# An antibody Fv against an archaeal UPF0033 protein, mutant by mutant

Our target is a UPF0033 domain-containing protein from Archaea, possibly a single domain of it: MSESISEDGIISLDLVGFYCPIPIHETRRLLDKSEVGTIVKVICDDPETKHDMPALCNRLNVEIIKFEEKIGEFIYTIRK

Our starting binder is an antibody Fv: VH: QVQLQESGPGLVKPSQTLSLTCSFSGFSLTDSLISIGWIRQPSGKGLEWLAYIWAEGRTHYNPSLKSRLTISKDTSKNQVSLKITSVTAADTAVYFCARADIMNPSYWGQGTLVTVSS VL: DIQMTQSTSSLSASVGDRVTITCRASQRGLDFVAWYQQKPGKAVKLLIYYADLLQSGVPSRFSGSGSGTDYTLTISSLQQEDFATYFCQQLFRYPFTFGQGTKLEIK

This is the structural model for those sequences.
Amino acid sequence: MSESISEDGIISLDLVGFYCPIPIHETRRLLDKSEVGTIVKVICDDPETKHDMPALCNRLNVEIIKFEEKIGEFIYTIRK
Amino acid sequence: QVQLQESGPGLVKPSQTLSLTCSFSGFSLTDSLISIGWIRQPSGKGLEWLAYIWAEGRTHYNPSLKSRLTISKDTSKNQVSLKITSVTAADTAVYFCARADIMNPSYWGQGTLVTVSS
Amino acid sequence: DIQMTQSTSSLSASVGDRVTITCRASQRGLDFVAWYQQKPGKAVKLLIYYADLLQSGVPSRFSGSGSGTDYTLTISSLQQEDFATYFCQQLFRYPFTFGQGTKLEIK
Repeated sequence: MSESISEDGIISLDLVGFYCPIPIHETRRLLDKSEVGTIVKVICDDPETKHDMPALCNRLNVEIIKFEEKIGEFIYTIRK
Repeated sequence: QVQLQESGPGLVKPSQTLSLTCSFSGFSLTDSLISIGWIRQPSGKGLEWLAYIWAEGRTHYNPSLKSRLTISKDTSKNQVSLKITSVTAADTAVYFCARADIMNPSYWGQGTLVTVSS
Repeated sequence: DIQMTQSTSSLSASVGDRVTITCRASQRGLDFVAWYQQKPGKAVKLLIYYADLLQSGVPSRFSGSGSGTDYTLTISSLQQEDFATYFCQQLFRYPFTFGQGTKLEIK
């Protein structure tokens, strides 16, 4: 897994190849350390994340502003 | 306040099915990141995670016991149950239920002793 | 399975002592490690999660540290009520395994 920051300040978290519970733990950890207004893009291939990511965001009162499904990948764009 | 309490048979004969119930209060199993699970501790030994169940019915089992375990819930009664089939003396333990918040078991019951003996 | 090893099964200390309990993972982890306190006849209590975060309601004399394979629980000034058994647990790969426990006893 890897974390990177784009020139526009979007943090990308690559969780391809990782399965429950790792994606939810890593996403929670990243969101907890991020400042309000930060845009985070989380890339997964674990289908459990289609349930877990919306649930996490609802619990943390943050918004998934975009969801994309591409060739077995699930991509969540979250605003803190 | 969050509380969980285990109940079980106390004594079970070998080869039979062990049934346990976790009754909880102070919350409902409706938050999709809360799960109820079972952990056991044989006398003088460490803790062994057994299973989790979530509000939507998703389950995860310890693979070493998966064929013998069934976890289920009754949401209207605020109860979660565990069954272990074909028990042996190795299943003698104190059994705990716990509520996990984002996979961390933050609230535990006091445990109930189950002895497998003929 | 990931083994969590607490090499010390019991530890003797006095009230006021600084106590350190160690836990080693058999594989390099992602620091999803929790620490628990167990007393006979009482509900197990979560102390530390994510290796170094203090659970709400837990006294600040408890702290956690470590990364990779080596994790520690520290009690900075031992109190009478802290005599108990302490367990670590890894929470990043099923099955979620525990250490064998370290019993903290009155010296």

We will follow a ranked series of mutants, each made from the running best and compared with it. Every structure and outcome is a computed prediction, and none has been checked in the laboratory. Numbering runs sequentially along each chain, without an antibody scheme.

The site is mostly helical. One stretch of the target offers nonpolar P21, I22 and I24 alongside H25, E26, R28 and R29. Another runs from E48, H51 and D52 through A55 and L56 to R59. Target loops add M1, F18, Y19 and C20.

## CDR-L1 and the CDR3 loops

We begin with light L30F. This CDR-L1 leucine lies against target M1 and I22, and has a backbone hydrogen bond with target R29. Predicted affinity holds level, so we keep the leucine. The ring preserves those contacts and reaches target F18, while heavy I102 picks up target I24. Apparently, touching more surface is not enough.

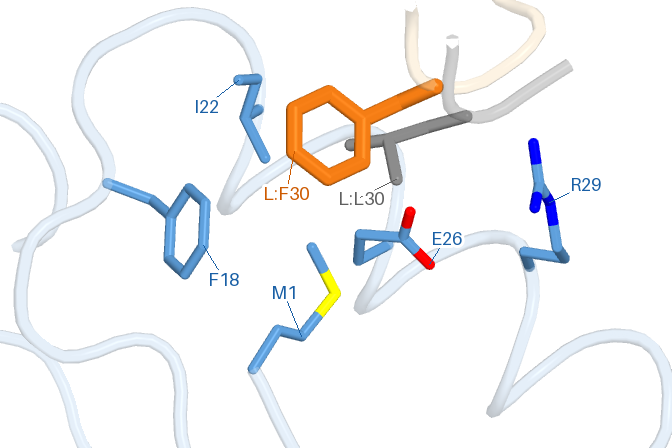
Light L30F near target M1, F18, I22 and R29, with the old side chain gray, the new one orange and target residues blue. Dashes in these pictures mark polar contacts in a single prediction; some don't hold up in repeat predictions, and the text doesn't count them.

Now take heavy I102S, in CDR-H3, where the isoleucine rests against target R28. Predicted affinity falls steeply, and the isoleucine stays. This mutant cannot be placed reliably on the target, so we have no contacts to read. We can only suspect that serine is too small to support this part of the interface.

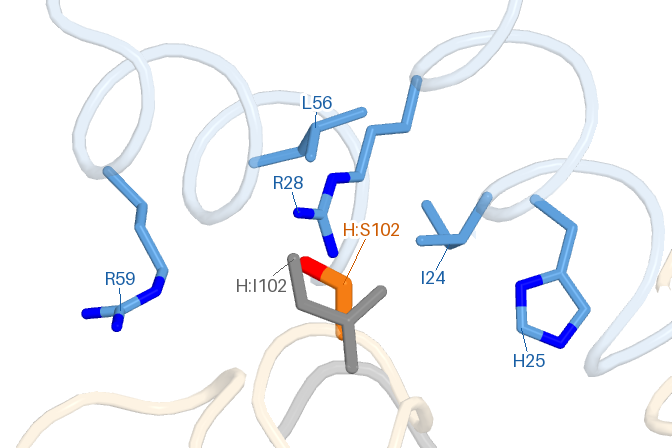
Heavy I102S, shown with target I24, H25, R28, L56 and R59.

What about heavy I102E, putting an acid against that same target arginine? Predicted affinity is essentially unchanged, as is the running best. Glutamate still lies along target R28 and forms salt bridges with it and target R59, though heavy E56 now sits near the like-charged target D52. Taken with serine, this suggests that enough side chain to reach the target matters more here than being nonpolar.

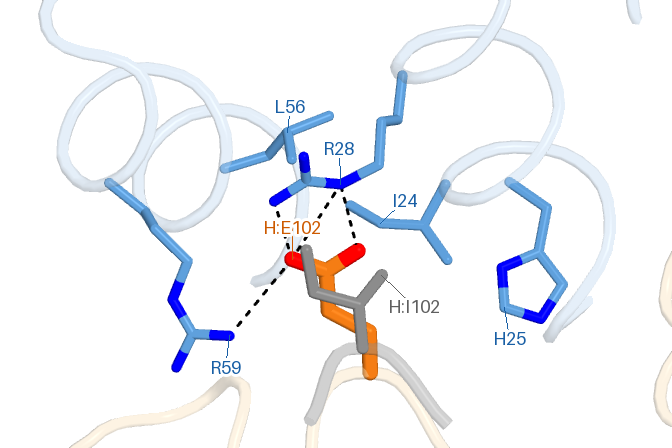
Heavy I102E among target I24, H25, R28, L56 and R59.

Light F92V replaces a CDR-L3 ring that only grazes target P21 and I22. We see no real change in predicted affinity and leave the mutation behind. Valine settles against target I22, and heavy I102 meets target I24. The large ring seems dispensable.

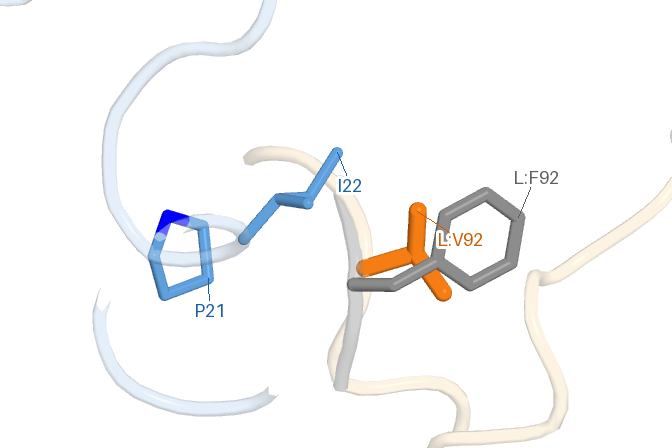
Light F92V beside target P21 and I22.

In the same loop, light F96L changes a residue that leans on target P21. Predicted affinity stays where it is, and so does the running best. Leucine makes no lasting contact with the target, which suggests that the ring's contact contributes little.

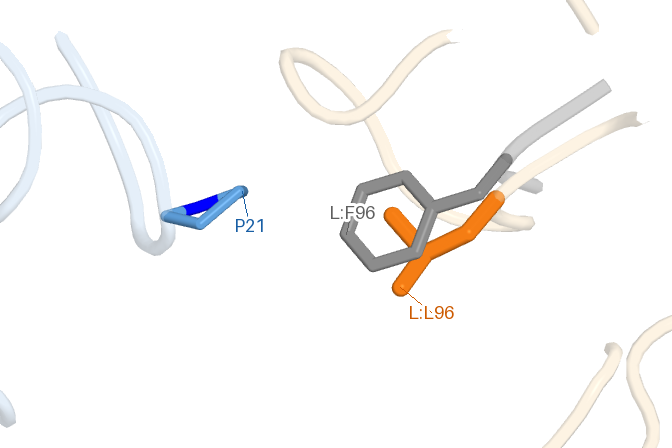
Light F96L, shown with target P21.

Back in CDR-L1, light F32I replaces a ring spread across target H25, E26 and R29. Predicted affinity is about the same, so the start remains our running best. Isoleucine retains only target H25, and light L91 loses its backbone hydrogen bond to that histidine. The contacts do not explain why these losses cost so little.

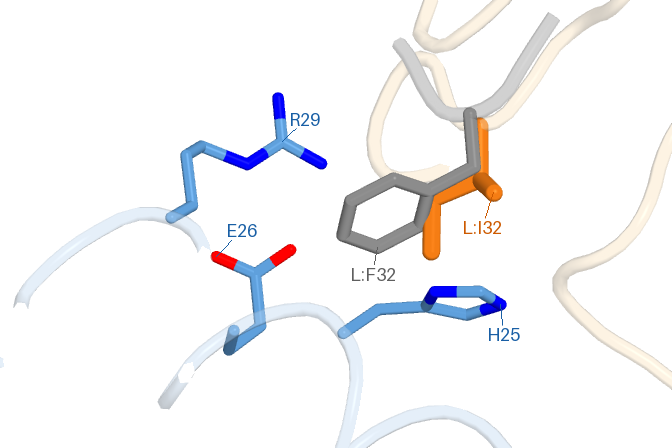
Light F32I next to target H25, E26 and R29.

## CDR-H1 beside target A55

Heavy S32G removes a small side chain that just brushes target H51 and A55. Predicted affinity rises, and this mutant becomes the running best. Glycine hardly meets target A55, and heavy I102 gains target I24, but we have seen that gain in neutral mutants too. Perhaps glycine eases crowding, or permits a backbone shape that suits the helix.

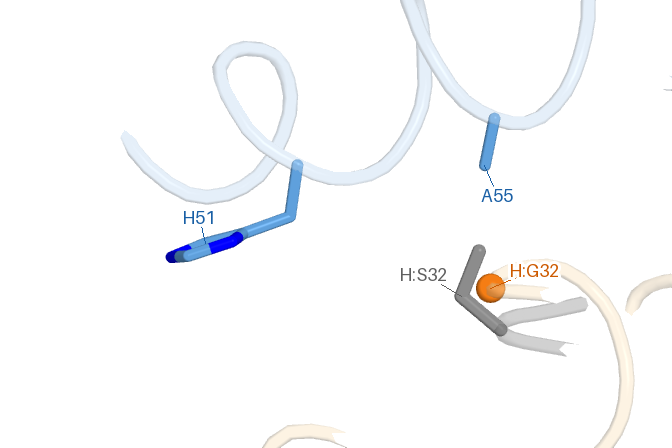
Heavy S32G near target H51 and A55.

## CDR-L1 and CDR-L2 around target R29

Next comes light L30F + F32S + L53E. The first two positions together cover target M1, I22, H25, E26 and R29, while L53, in CDR-L2, has no consistent partner. Predicted affinity rises sharply, and we carry all three mutations forward.

Light F30 now touches target M1, F18, I22 and E26, light S32 touches target I22, and light E53 forms salt bridges with target R28 and R29. The neighbors adjust as well. Light Y49 meets target H25, light Y50 loses its hydrogen bond to that histidine, and light D31 comes near the like-charged target E26. An acid facing the arginines is an appealing explanation, but the mutations arrive together, so none can take the credit alone.

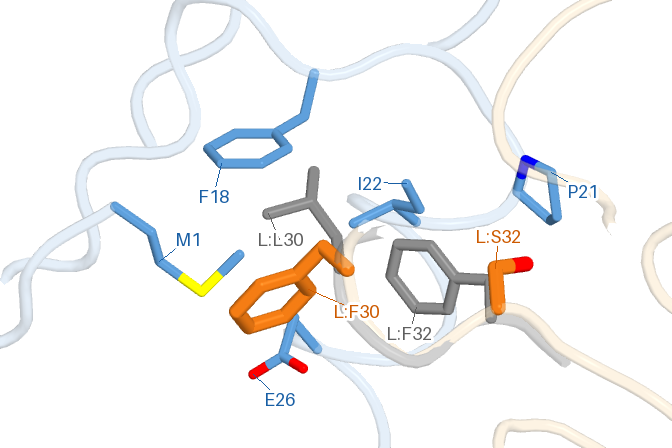
Light L30F + F32S near target M1, F18, I22 and E26, with the old binder superimposed on the new pose.

Light D52R reverses the charge of an aspartate that is salt-bridged to target R29. The result is a large fall in predicted affinity, and we keep the aspartate. The new arginine sits close to target R29, so attraction has probably become repulsion. Fresh hydrogen bonds to target H25, from light S32 and heavy I102, do not make up the difference.

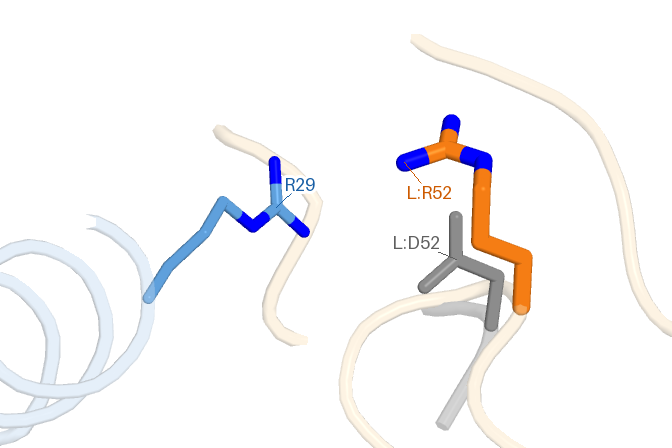
Light D52R beside target R29.

Nearby is light Y50L. In the running best, this tyrosine lies across target I22, H25, E26 and R29, with a hydrogen bond to E26 and a backbone one with R29. Predicted affinity falls a long way, so the tyrosine remains. Leucine holds only target H25, and light F30, S32 and Y49 each give up some contact. It likely lacks both the broad ring and the hydroxyl that suit this partly polar surface.

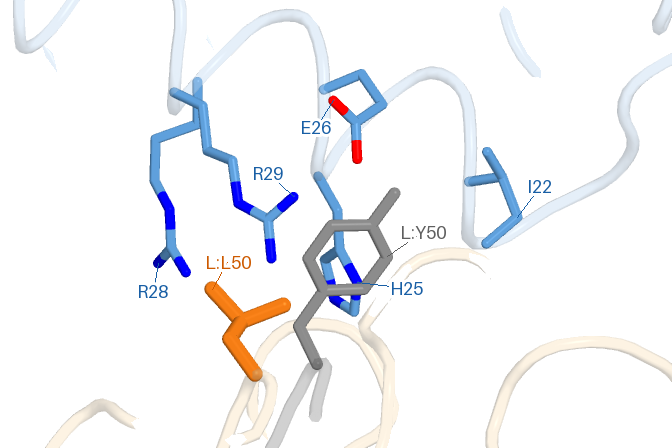
Light Y50L among target I22, H25, E26, R28 and R29.

## CDR-H3 and CDR-H2

Heavy S106D changes a CDR-H3 serine that has no stable contact with the target. Predicted affinity rises, giving us a new running best. The aspartate has no stable contact either, so the contacts offer no explanation. It might influence the loop's shape or attract the target's arginines from a distance, but both ideas are conjecture.

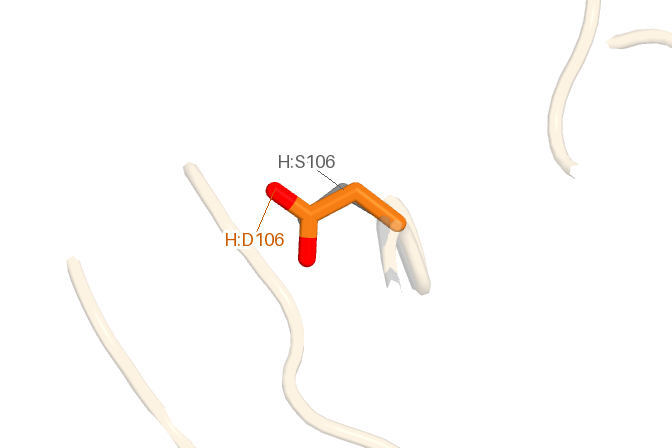
Heavy S106D, with no target residue near enough to draw.

In CDR-H2, heavy R58Y replaces an arginine that forms salt bridges with target E48 and D52 and rests against target H51. Here predicted affinity falls, and we retain the arginine. Tyrosine keeps the histidine contact but loses the salt bridges. This acidic patch seems to prefer a positive partner to a neutral ring.

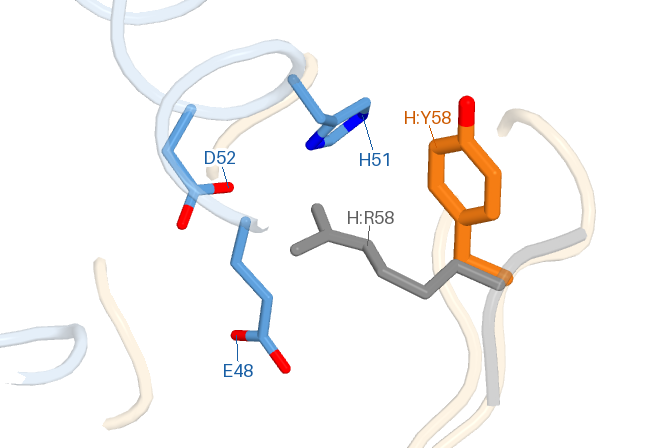
Heavy R58Y, shown with target E48, H51 and D52.

## The CDR1 loops of both chains

Light S32M lengthens the side chain that now sits against target I22. Predicted affinity falls, so serine stays. Methionine touches target P21 and H25 instead. Light F96 regains target P21, but heavy I102 and light Y49 lose target H25, and light Y50 loses target I22. In this arrangement of the loops, a longer side chain may displace its neighbors.

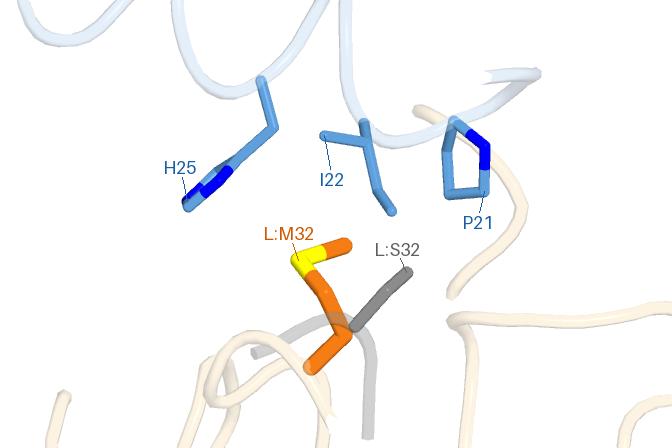
Light S32M near target P21, I22 and H25.

Now consider heavy G32N + heavy L33W + light S32F. The glycine skims target D52 and A55, the leucine nestles against target D52, A55, L56 and R59, and the serine touches target I22. Predicted affinity falls heavily, and we keep none of these mutations.

The binder shifts on the target. Heavy N32 meets target A55 and hydrogen-bonds to target N58, heavy W33 covers target A55, N58 and R59, and light F32 lies across target H25, E26 and R29. CDR-H3 gains contacts around target R59, but heavy D31 loses its salt bridge there. The added bulk may force a poorer fit, though we cannot apportion the blame.

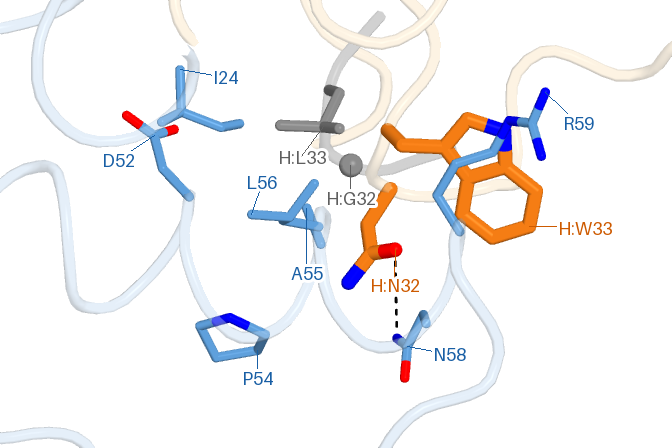
Heavy G32N + L33W among target D52, A55, L56, N58 and R59.

Heavy G32V changes only that glycine, with its faint touch on target D52 and A55. There is a steep fall in predicted affinity, and glycine is retained. Valine presses on target H51 and A55. Other contacts appear, including a salt bridge from light D31 to target R29, while light S32 loses target I22 and light Y49 loses target H25. Glycine outranks both serine and valine, and the asparagine mutant fits the same reading: there is probably little room here.

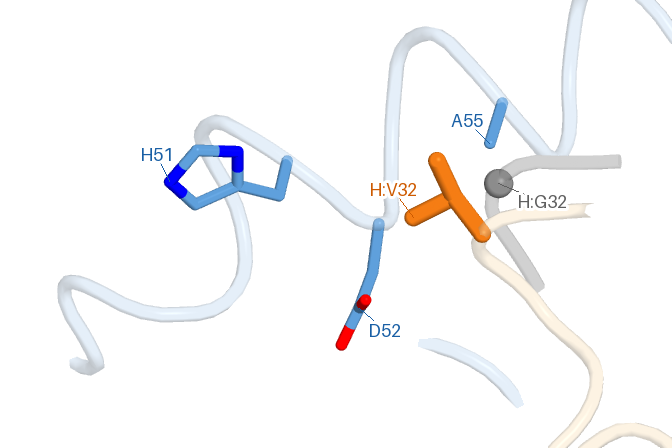
Heavy G32V beside target H51, D52 and A55.

Next door, heavy D31Y replaces an aspartate that forms a salt bridge with target R59. Predicted affinity falls, leaving the running best as it is. Tyrosine lies against target A55 and the salt bridge is gone. Among other adjustments, heavy H60 trades its packing against target E48 for target C20. The charge pair is likely worth more than the ring's new contact.

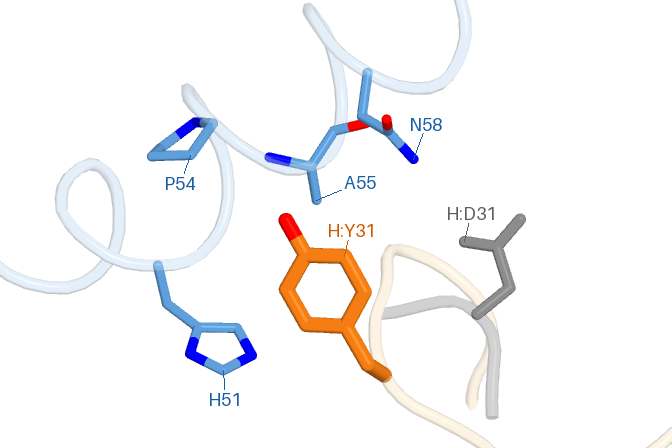
Heavy D31Y near target H51, P54, A55 and N58, with the old binder superimposed on the new pose.

## The interface as a whole

The overall best carries heavy S32G + S106D and light L30F + F32S + L53E. Its predicted affinity is far above that of the start, and its interface is modelled with confidence.

Here is its sequence: VH: QVQLQESGPGLVKPSQTLSLTCSFSGFSLTDGLISIGWIRQPSGKGLEWLAYIWAEGRTHYNPSLKSRLTISKDTSKNQVSLKITSVTAADTAVYFCARADIMNPDYWGQGTLVTVSS VL: DIQMTQSTSSLSASVGDRVTITCRASQRGFDSVAWYQQKPGKAVKLLIYYADELQSGVPSRFSGSGSGTDYTLTISSLQQEDFATYFCQQLFRYPFTFGQGTKLEIK

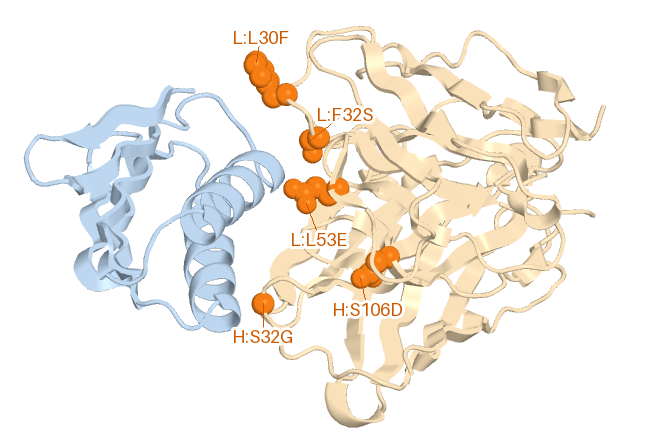
The whole final complex, with the target pale blue, the binder pale orange and side chains that differ from the start as orange spheres.

So what does this target want? First, the predictions favor matched charges. That means acids at light 52 and heavy 31, facing target R29 and R59 respectively, and arginine at heavy 58, facing target E48 and D52. Light E53 fits this pattern at target R28 and R29, though it is supported only together with light F30 and S32. Aspartate is also favored at heavy 106, without a direct partner.

For packing, they favor tyrosine at light 50, spanning target I22, H25, E26 and R29, and a substantial side chain, isoleucine or glutamate, at heavy 102. Heavy L33 and M103 cover the patches around target A55 and P21, although neither is varied alone. Light 92 and 96 tolerate smaller nonpolar residues, at least in the starting design.

Finally, they favor keeping position 32 small in both chains, with glycine in the heavy and serine in the light. The changes to avoid, by these predictions, are adding bulk there, shrinking light 50 or heavy 102, and trading a salt bridge for a ring or a like charge.